The target is a DinB-like domain-containing protein from Lachnospiraceae, possibly a single domain of it.

Target sequence: MIILTKELSGVYKEWSFARSNTIAFVKELQEKINKKLNRPELDTIKKHILEMLDVQEAYSEAIETKVMSFASLKENDEFNDEVSIQELLDKINEVDNQMKTRIENAPFDTEILWDGERRTLSSHIAALISHEMFHIGQFVGFCYAQNIQLPKYIVEMWGLSEQNL

Starting minibinder: NAFELLMDFLEKQGGKNAFTDLEHFGLYHADNFPEELTVESALEVLDSYEKYFNDPELVKKGREIVESDEFKEYLKELKS

Backbone model:
């Protein structure tokens, strides 16, 4: 475990919570994350998760470079959903350990340039959490719309209504 | 804290990245776990994770480590 400032420790715990939500969807839904959604792009939960990982890699790189850049991101129609569930979980683990390492190695007073504005490391991570939770909220909606049983962790942590499935 | 001490030992015994998913879960819930690290409180952490996550390999590996003589020796060192 790394030693962080009180503020950074708080936001780090929130990032870990967001990730545990994503992991619950992958582990409990398994192949159901491949179900097609009625939308033009990111049309499976799996593709949403791959996009989330691509974005997190950009956030991790920015901790090192001190500049937030979206230039390397894939376009929404470029996500290949042929990866297996285990390959996805391995990728999540890889990307998360990269993020943890970058946070551990950054001075606590690190600032990151966002389009001419400087953000604290805590603010940078908070923006990532917002992006993660935006997708996680959509997964709840997709599960209800597709009659997919929500993971127990999601139901309990967010106080959601029971499903008749 | 007790959760951090547990994670330090699990990583040492099971490998650096073997328990990342448990860490993500437990960091948020750490204040709900017993303050003292024991074999029983460590098993409660793993049981809480298992309640929510279909991850039998992690849970099996974690239980083997927590129930090991090495973990019991670790607990003695913490109390000295």
């Amino acid at each position: 475990m790394i030693i962080l400032t009180k503020e950074l420790s708080g936001v780090y715990k929130e990032w870990s919570f967001a990730r545990s939500n994503t992991i619950a969807f992958v582990k409990e839904l398994q192949e159901k994350i491949n179900k097609k959604l009625n939308r033009p792009e990111l049309d499976t939960i799996k593709k949403h998760i791959l996009e989330m990982l691509d974005v997190q890699e950009a956030y991790s790189e920015a901790i090192e470079t001190k500049v937030m850049s979206f230039a390397s991101l894939k376009e929404n129609d470029e996500f290949n959903d042929e990866v297996s569930i285990q390959e996805l979980l391995d990728k999540i683990n890889e990307v998360d350990n990269q993020m943890k390492t970058r946070i551990e190695n950054a001075p606590f007073d690190t600032e990151i340039l966002w389009d001419g504005e400087r953000r604290t490391l805590s603010s940078h991570i908070a923006a990532l959490i917002s992006h993660e939770m935006f997708h996680i909220g959509q997964f709840v909606g997709f599960c209800y719309a597709q009659n997919i049983q929500l993971p127990k962790y999601i139901v309990e942590m967010w106080g959601l209504s029971e499903q008749n499935l | 804290n007790a959760f951090e001490l547990l994670m330090d030992f699990l990583e040492k015994q099971g490998g650096k990245n073997a328990f990342t998913d448990l860490e993500h879960f437990g960091l948020y819930h750490a204040d709900n776990f017993p303050e003292e690290l024991t074999v029983e409180s460590a098993l409660e952490v793993l049981d809480s994770y298992e309640k929510y996550f279909n991850d039998p390999e992690l849970v099996k590996k974690g239980r083997e480590i927590v129930e090991s003589d090495e973990f019991k020796e670790y607990l003695k060192e913490l109390k000295s």

All structures here are computational predictions, and every outcome comes from scoring the modelled interface, not from measurement.

## Variant 1: L27E and N54T

In the starting design, our first baseline, binder L27 in helix 2 rests against target M1 and Y12. Binder N54, in a loop, makes a backbone hydrogen bond with target E28.

The variant scores far below the baseline and is dropped. No reliable binding pose emerges, so new contacts cannot be read. Placing a charge where leucine met nonpolar surface may be costly, but either replacement could be responsible.

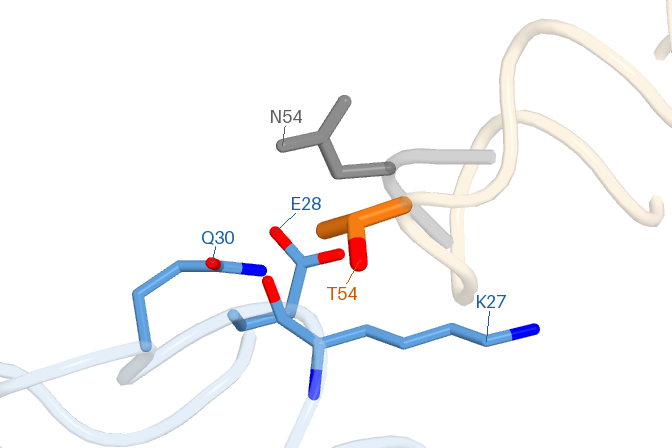
N54T near target K27, E28 and Q30, overlaid on the baseline pose, with the old side chain gray, the new one orange and target residues blue. Here and below, any dashes link polar atoms that lie close in one sampled model; the description keeps to bonds found in a majority of the models.

## Variant 2: D8A and T20W

Binder D8, in helix 1, hydrogen-bonds to the backbone of target M1. Binder T20, in helix 2, hydrogen-bonds to target N93 and N97.

The pair is predicted to stabilize the complex, and both replacements enter the baseline. A8 has no lasting target contact, while W20 lies against target I23, L89, I92 and N93. Binder N17 loses its backbone hydrogen bond to target N93, but binder F25 gains one to target S20, and binder L27 reaches target S16. Burying the broad indole ring on a largely hydrophobic patch probably outweighs the lost polar contacts.

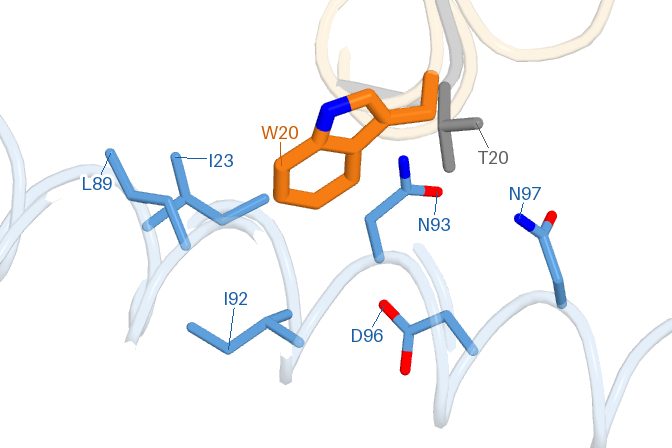
T20W with target I23, L89, I92 and N93.

## Variant 3: W20Y and Y52W

Binder W20 covers the patch around target L89 and I92. Binder Y52, in helix 3, sits against target K152, Y153 and E156, hydrogen-bonding to the last.

The modelled interface deteriorates sharply, so the baseline stays. Y20 touches target N93 and hydrogen-bonds to D96, leaving the aliphatic residues behind. W52 reaches target M157 but lacks the hydrogen bond to E156. Binder E4, H24 and L27 also lose some packing. Aromatic residues are evidently not interchangeable here, probably because reach and polar groups differ.

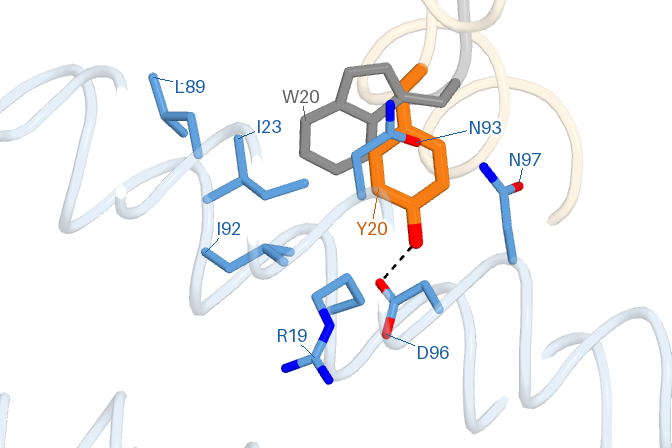
W20Y with target I23, L89, I92, N93 and D96.

## Variant 4: H24F and Y52H

Binder H24, in helix 2, nestles among target W15, S16, R19 and D96, hydrogen-bonding to S16 and D96. Binder Y52 supplies its hydrogen bond to target E156.

Together these replacements are predicted to destabilize the complex greatly, and neither is kept. The pose is too uncertain to interpret. Phenylalanine lacks histidine's hydrogen-bonding ring nitrogens, which offers one possible explanation.

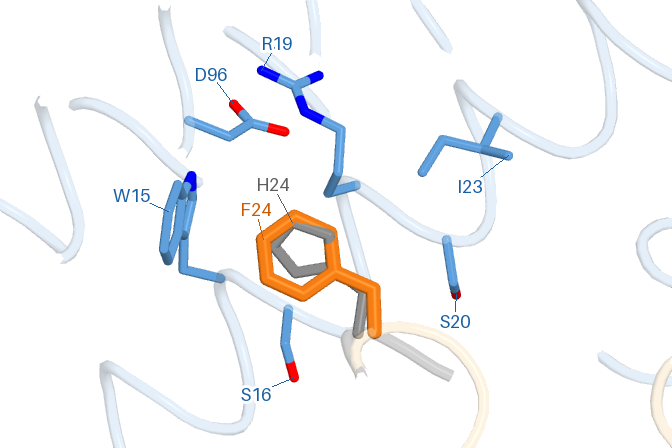
H24F with target W15, S16, R19 and D96.

## Variant 5: D21S and L27N

Both positions lie in helix 2. Binder D21 touches target I23 and forms a salt bridge with target K27, while binder L27 contacts target M1, Y12 and S16.

This variant scores above the baseline and replaces it. S21 still touches target I23, without the salt bridge, and N27 trades leucine's packing for a hydrogen bond to target S16. Binder Y28 gains contact with target K13, while binder Y49 loses its hydrogen bond to target K27. A neutral amide may suit the serine hydroxyl, although the gain cannot be assigned to either replacement.

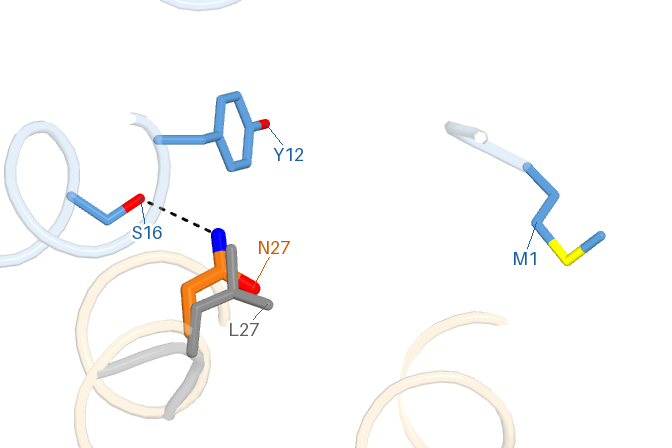
L27N with target M1, Y12 and S16.

## Variant 6: E23R and F53Y

Binder E23, in helix 2, forms a salt bridge with target K100. The loop residue F53 of the binder lies against target I23, A24 and Y153.

The result falls far below the baseline and is set aside. R23 puts positive charge beside target K100. Y53 retains the packing and adds a hydrogen bond to the backbone of target S20. Turning attraction into repulsion is the likelier cause, though the added hydroxyl may carry its own cost.

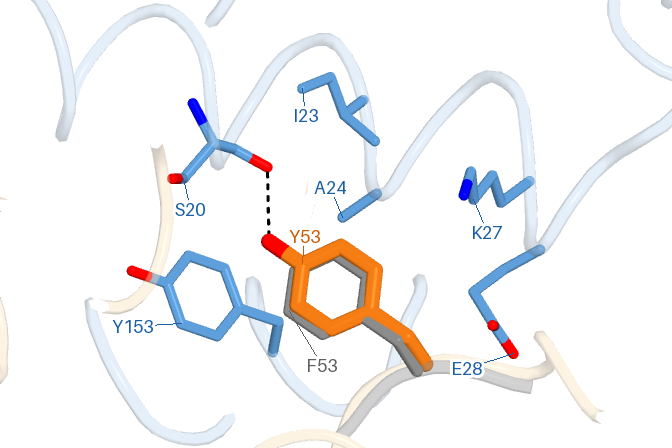
F53Y with target S20, I23, A24 and Y153.

## Variant 7: S21P and F25Q

Binder S21 touches target I23. Further along helix 2, F25 rests on target Y153 and makes a backbone hydrogen bond with target S20.

A large destabilization is predicted, leaving the baseline unchanged. P21 contacts target I23 and K27, and binder F53 also reaches that lysine. Q25 keeps the backbone bond, but neither it nor binder H29 packs against target Y153. Lost aromatic packing probably matters, and proline may also strain the helix.

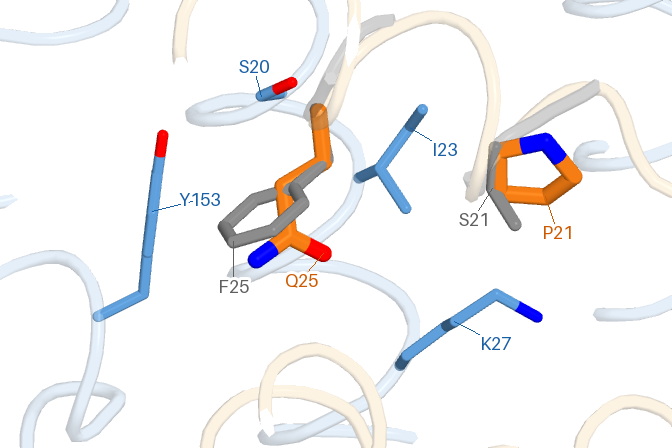
S21P and F25Q with target S20, I23, K27 and Y153.

## Variant 8: W20I and E23Y

Binder W20 spans target I23, L89, I92 and N93, while binder E23 pairs with target K100.

The modelled interface deteriorates severely, and both replacements are discarded. I20 reaches only target N93. Y23 leans on target K100 and hydrogen-bonds to target Y12, but cannot form a salt bridge. Binder H29, K51 and Y52 lose packing around target K152 and Y153, despite small gains elsewhere. Hydrophobicity alone seems insufficient at position 20, since isoleucine falls short of the patch.

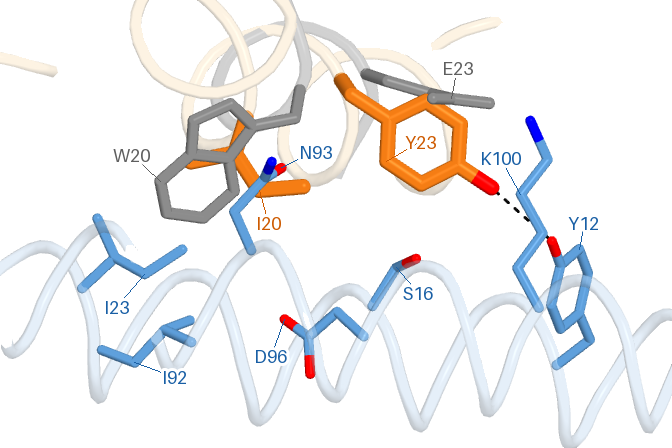
W20I and E23Y with target Y12, I23, I92, N93 and K100.

## Variant 9: Y28R and D55L

Binder Y28, in helix 2, lies across target K13 and F17. Binder D55, in a loop, forms a salt bridge with target K27.

Scoring far below the baseline, this variant is not retained. It yields no trustworthy pose, so any explanation is tentative. Arginine could repel target K13, and leucine cannot balance the charge of target K27.

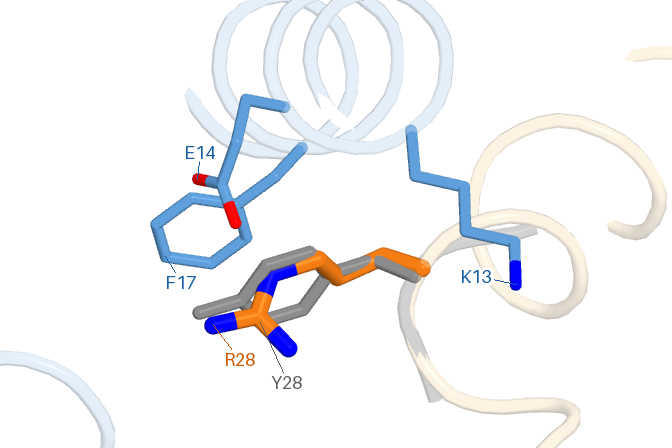
Y28R with target K13, E14 and F17.

## Variant 10: N27D and D31E

Binder N27 hydrogen-bonds to target S16, while binder D31, also in helix 2, only grazes target K13.

The pair is predicted to destabilize the complex, so the baseline holds. E31 gains a salt bridge with target K13, but D27 merely brushes target Y12, K13 and S16. Binder H24 also loses its packing and hydrogen bond with S16. Together with variant 1, this suggests that position 27 tolerates acids poorly.

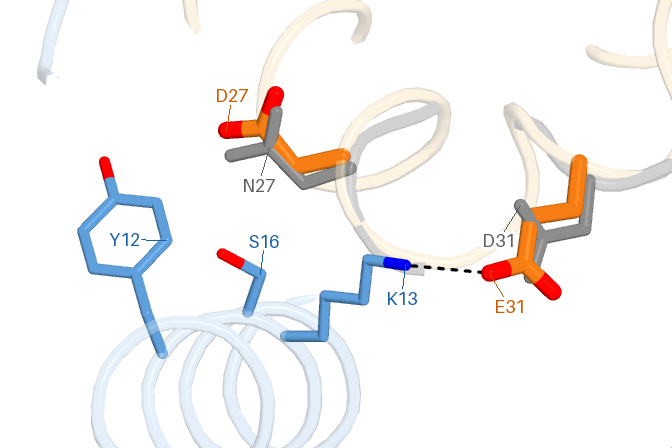
N27D and D31E with target Y12, K13 and S16.

## Variant 11: H24F and Y52H

This pair returns on the current baseline. Binder H24 hydrogen-bonds to target S16 and D96, and binder Y52 now contacts target M157 as well as K152, Y153 and E156.

Again the modelled interface deteriorates greatly, and the pair is dropped. This time a pose is available. F24 occupies the same site and reaches target K100, but makes no hydrogen bonds. H52 still bonds to target E156 but loses K152. Binder S21 and K51 gain hydrogen bonds, although K51 loses packing. Filling the space at position 24 without satisfying its polar neighbours is probably costly.

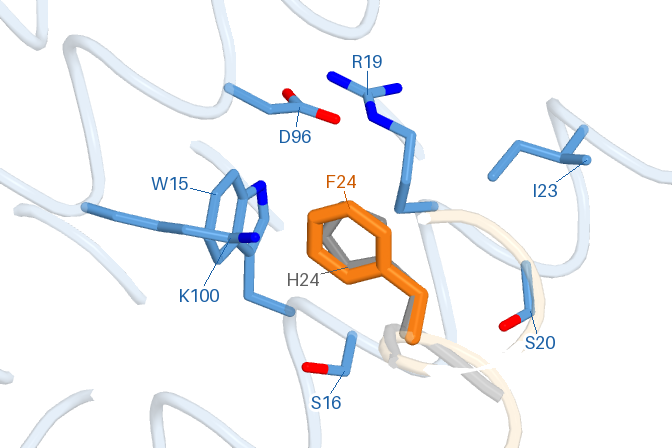
H24F with target W15, S16, R19, D96 and K100.

## Variant 12: S21Y and N54D

Binder S21 sits beside target I23, and binder N54 makes its backbone hydrogen bond with target E28.

The baseline scores far above this variant and remains in place. Y21 contacts target I23, K27 and L89, while D54 hardly meets target E28. Binder H29, K51 and Y52 lose packing around target K152 and Y153. The bulky ring may shift the binder, and aspartate may be repelled by the target glutamate.

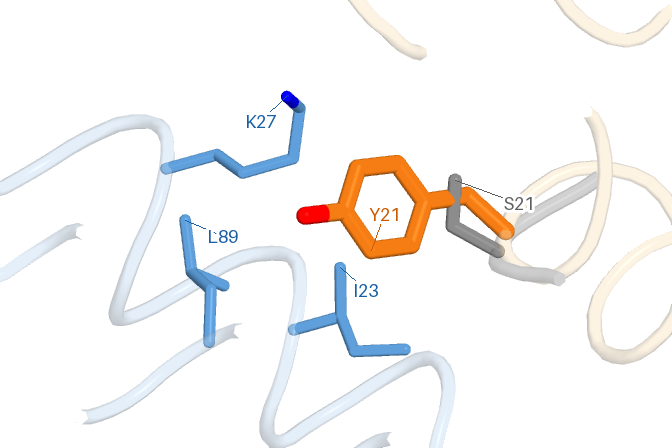
S21Y with target I23, K27 and L89.

## Variant 13: E23K and Y28F

Binder E23 pairs with target K100, and binder Y28 rests on target K13 and F17.

These replacements are predicted to destabilize the complex and are not carried forward. F28 preserves the tyrosine's packing, whereas K23 brings like charge close to target K100. As in variant 6, repulsion is the most plausible reason.

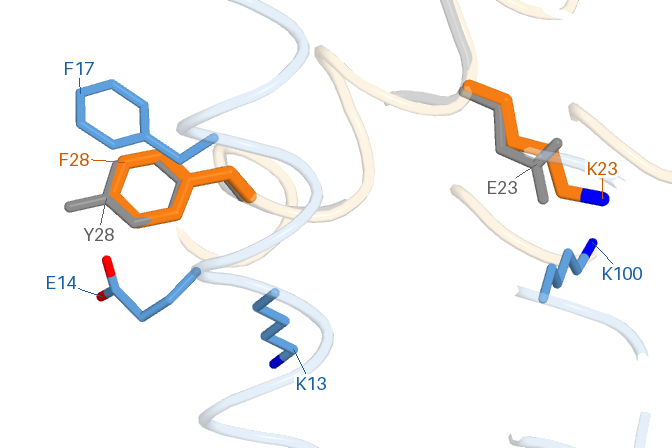
E23K and Y28F with target K13, F17 and K100.

## Variant 14: E23D and Y28T

The same binder positions change, starting from E23's salt bridge to target K100 and Y28's contact with target K13 and F17.

The variant scores below the baseline, which stands. D23 keeps the salt bridge. T28 touches target F17 and hydrogen-bonds to its backbone, but no longer reaches K13. The smaller contact surface may explain the loss, though the shorter acid could also pair less well.

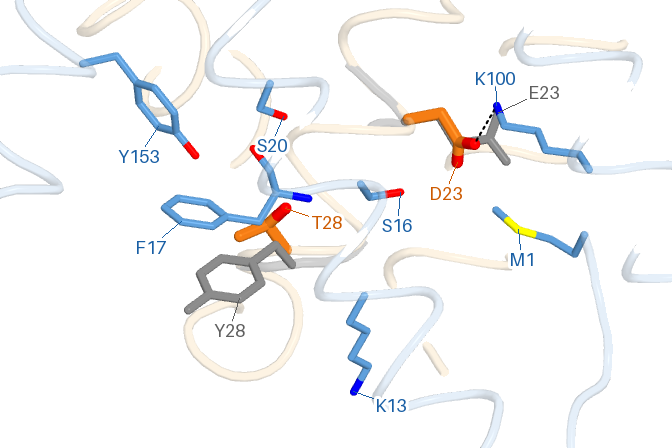
E23D and Y28T with target K13, F17 and K100.

## Variant 15: W20A and Y28F

Binder W20 covers target I23, L89, I92 and N93, and binder Y28 covers target K13 and F17.

The modelled interface deteriorates steeply, and neither replacement is kept. A20 scarcely touches target N93, and F28 retains only target F17. Binder S21 and K51 lose packing too. Uncovering the hydrophobic patch probably dominates, consistent with the other replacements of W20.

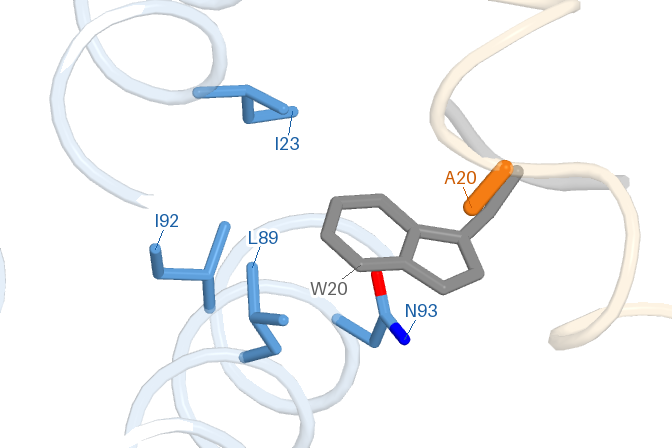
W20A with target I23, L89, I92 and N93.

## What the predictions favor

The best design is variant 5, carrying D8A, T20W, D21S and L27N. It scores far above the start, with a confidently predicted interface.

Final sequence: NAFELLMAFLEKQGGKNAFWSLEHFGNYHADNFPEELTVESALEVLDSYEKYFNDPELVKKGREIVESDEFKEYLKELKS

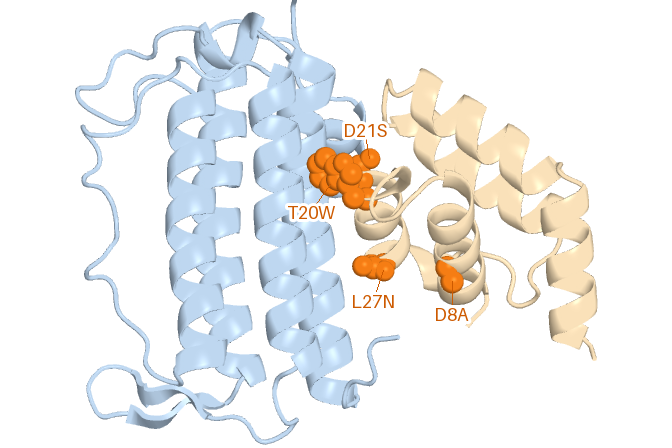
The final complex, with the target pale blue, the binder pale orange and side chains changed from the start as orange spheres.

Because replacements always come in pairs, preferences at individual positions are inferences. Binder helix 2 carries much of the interface. The predictions favor tryptophan at 20 for the patch around target L89 and I92, small serine at 21, and glutamate at 23 opposite target K100. They favor histidine at 24 for target S16 and D96, neutral asparagine at 27 for target S16, and tyrosine at 28 over target K13 and F17.

Binder F25, H29, Y52 and F53 gather around target Y153, with Y52 also bonding to target E156. In the binder's loop, N54 and D55 meet target E28 and K27, respectively.

The modelled results argue against smaller side chains at binder position 20, proline or bulk at 21, positive charge at 23, and acids at 27. They also discourage giving up the hydrogen bonds at 24 or the aromatic rings at 25 and 28.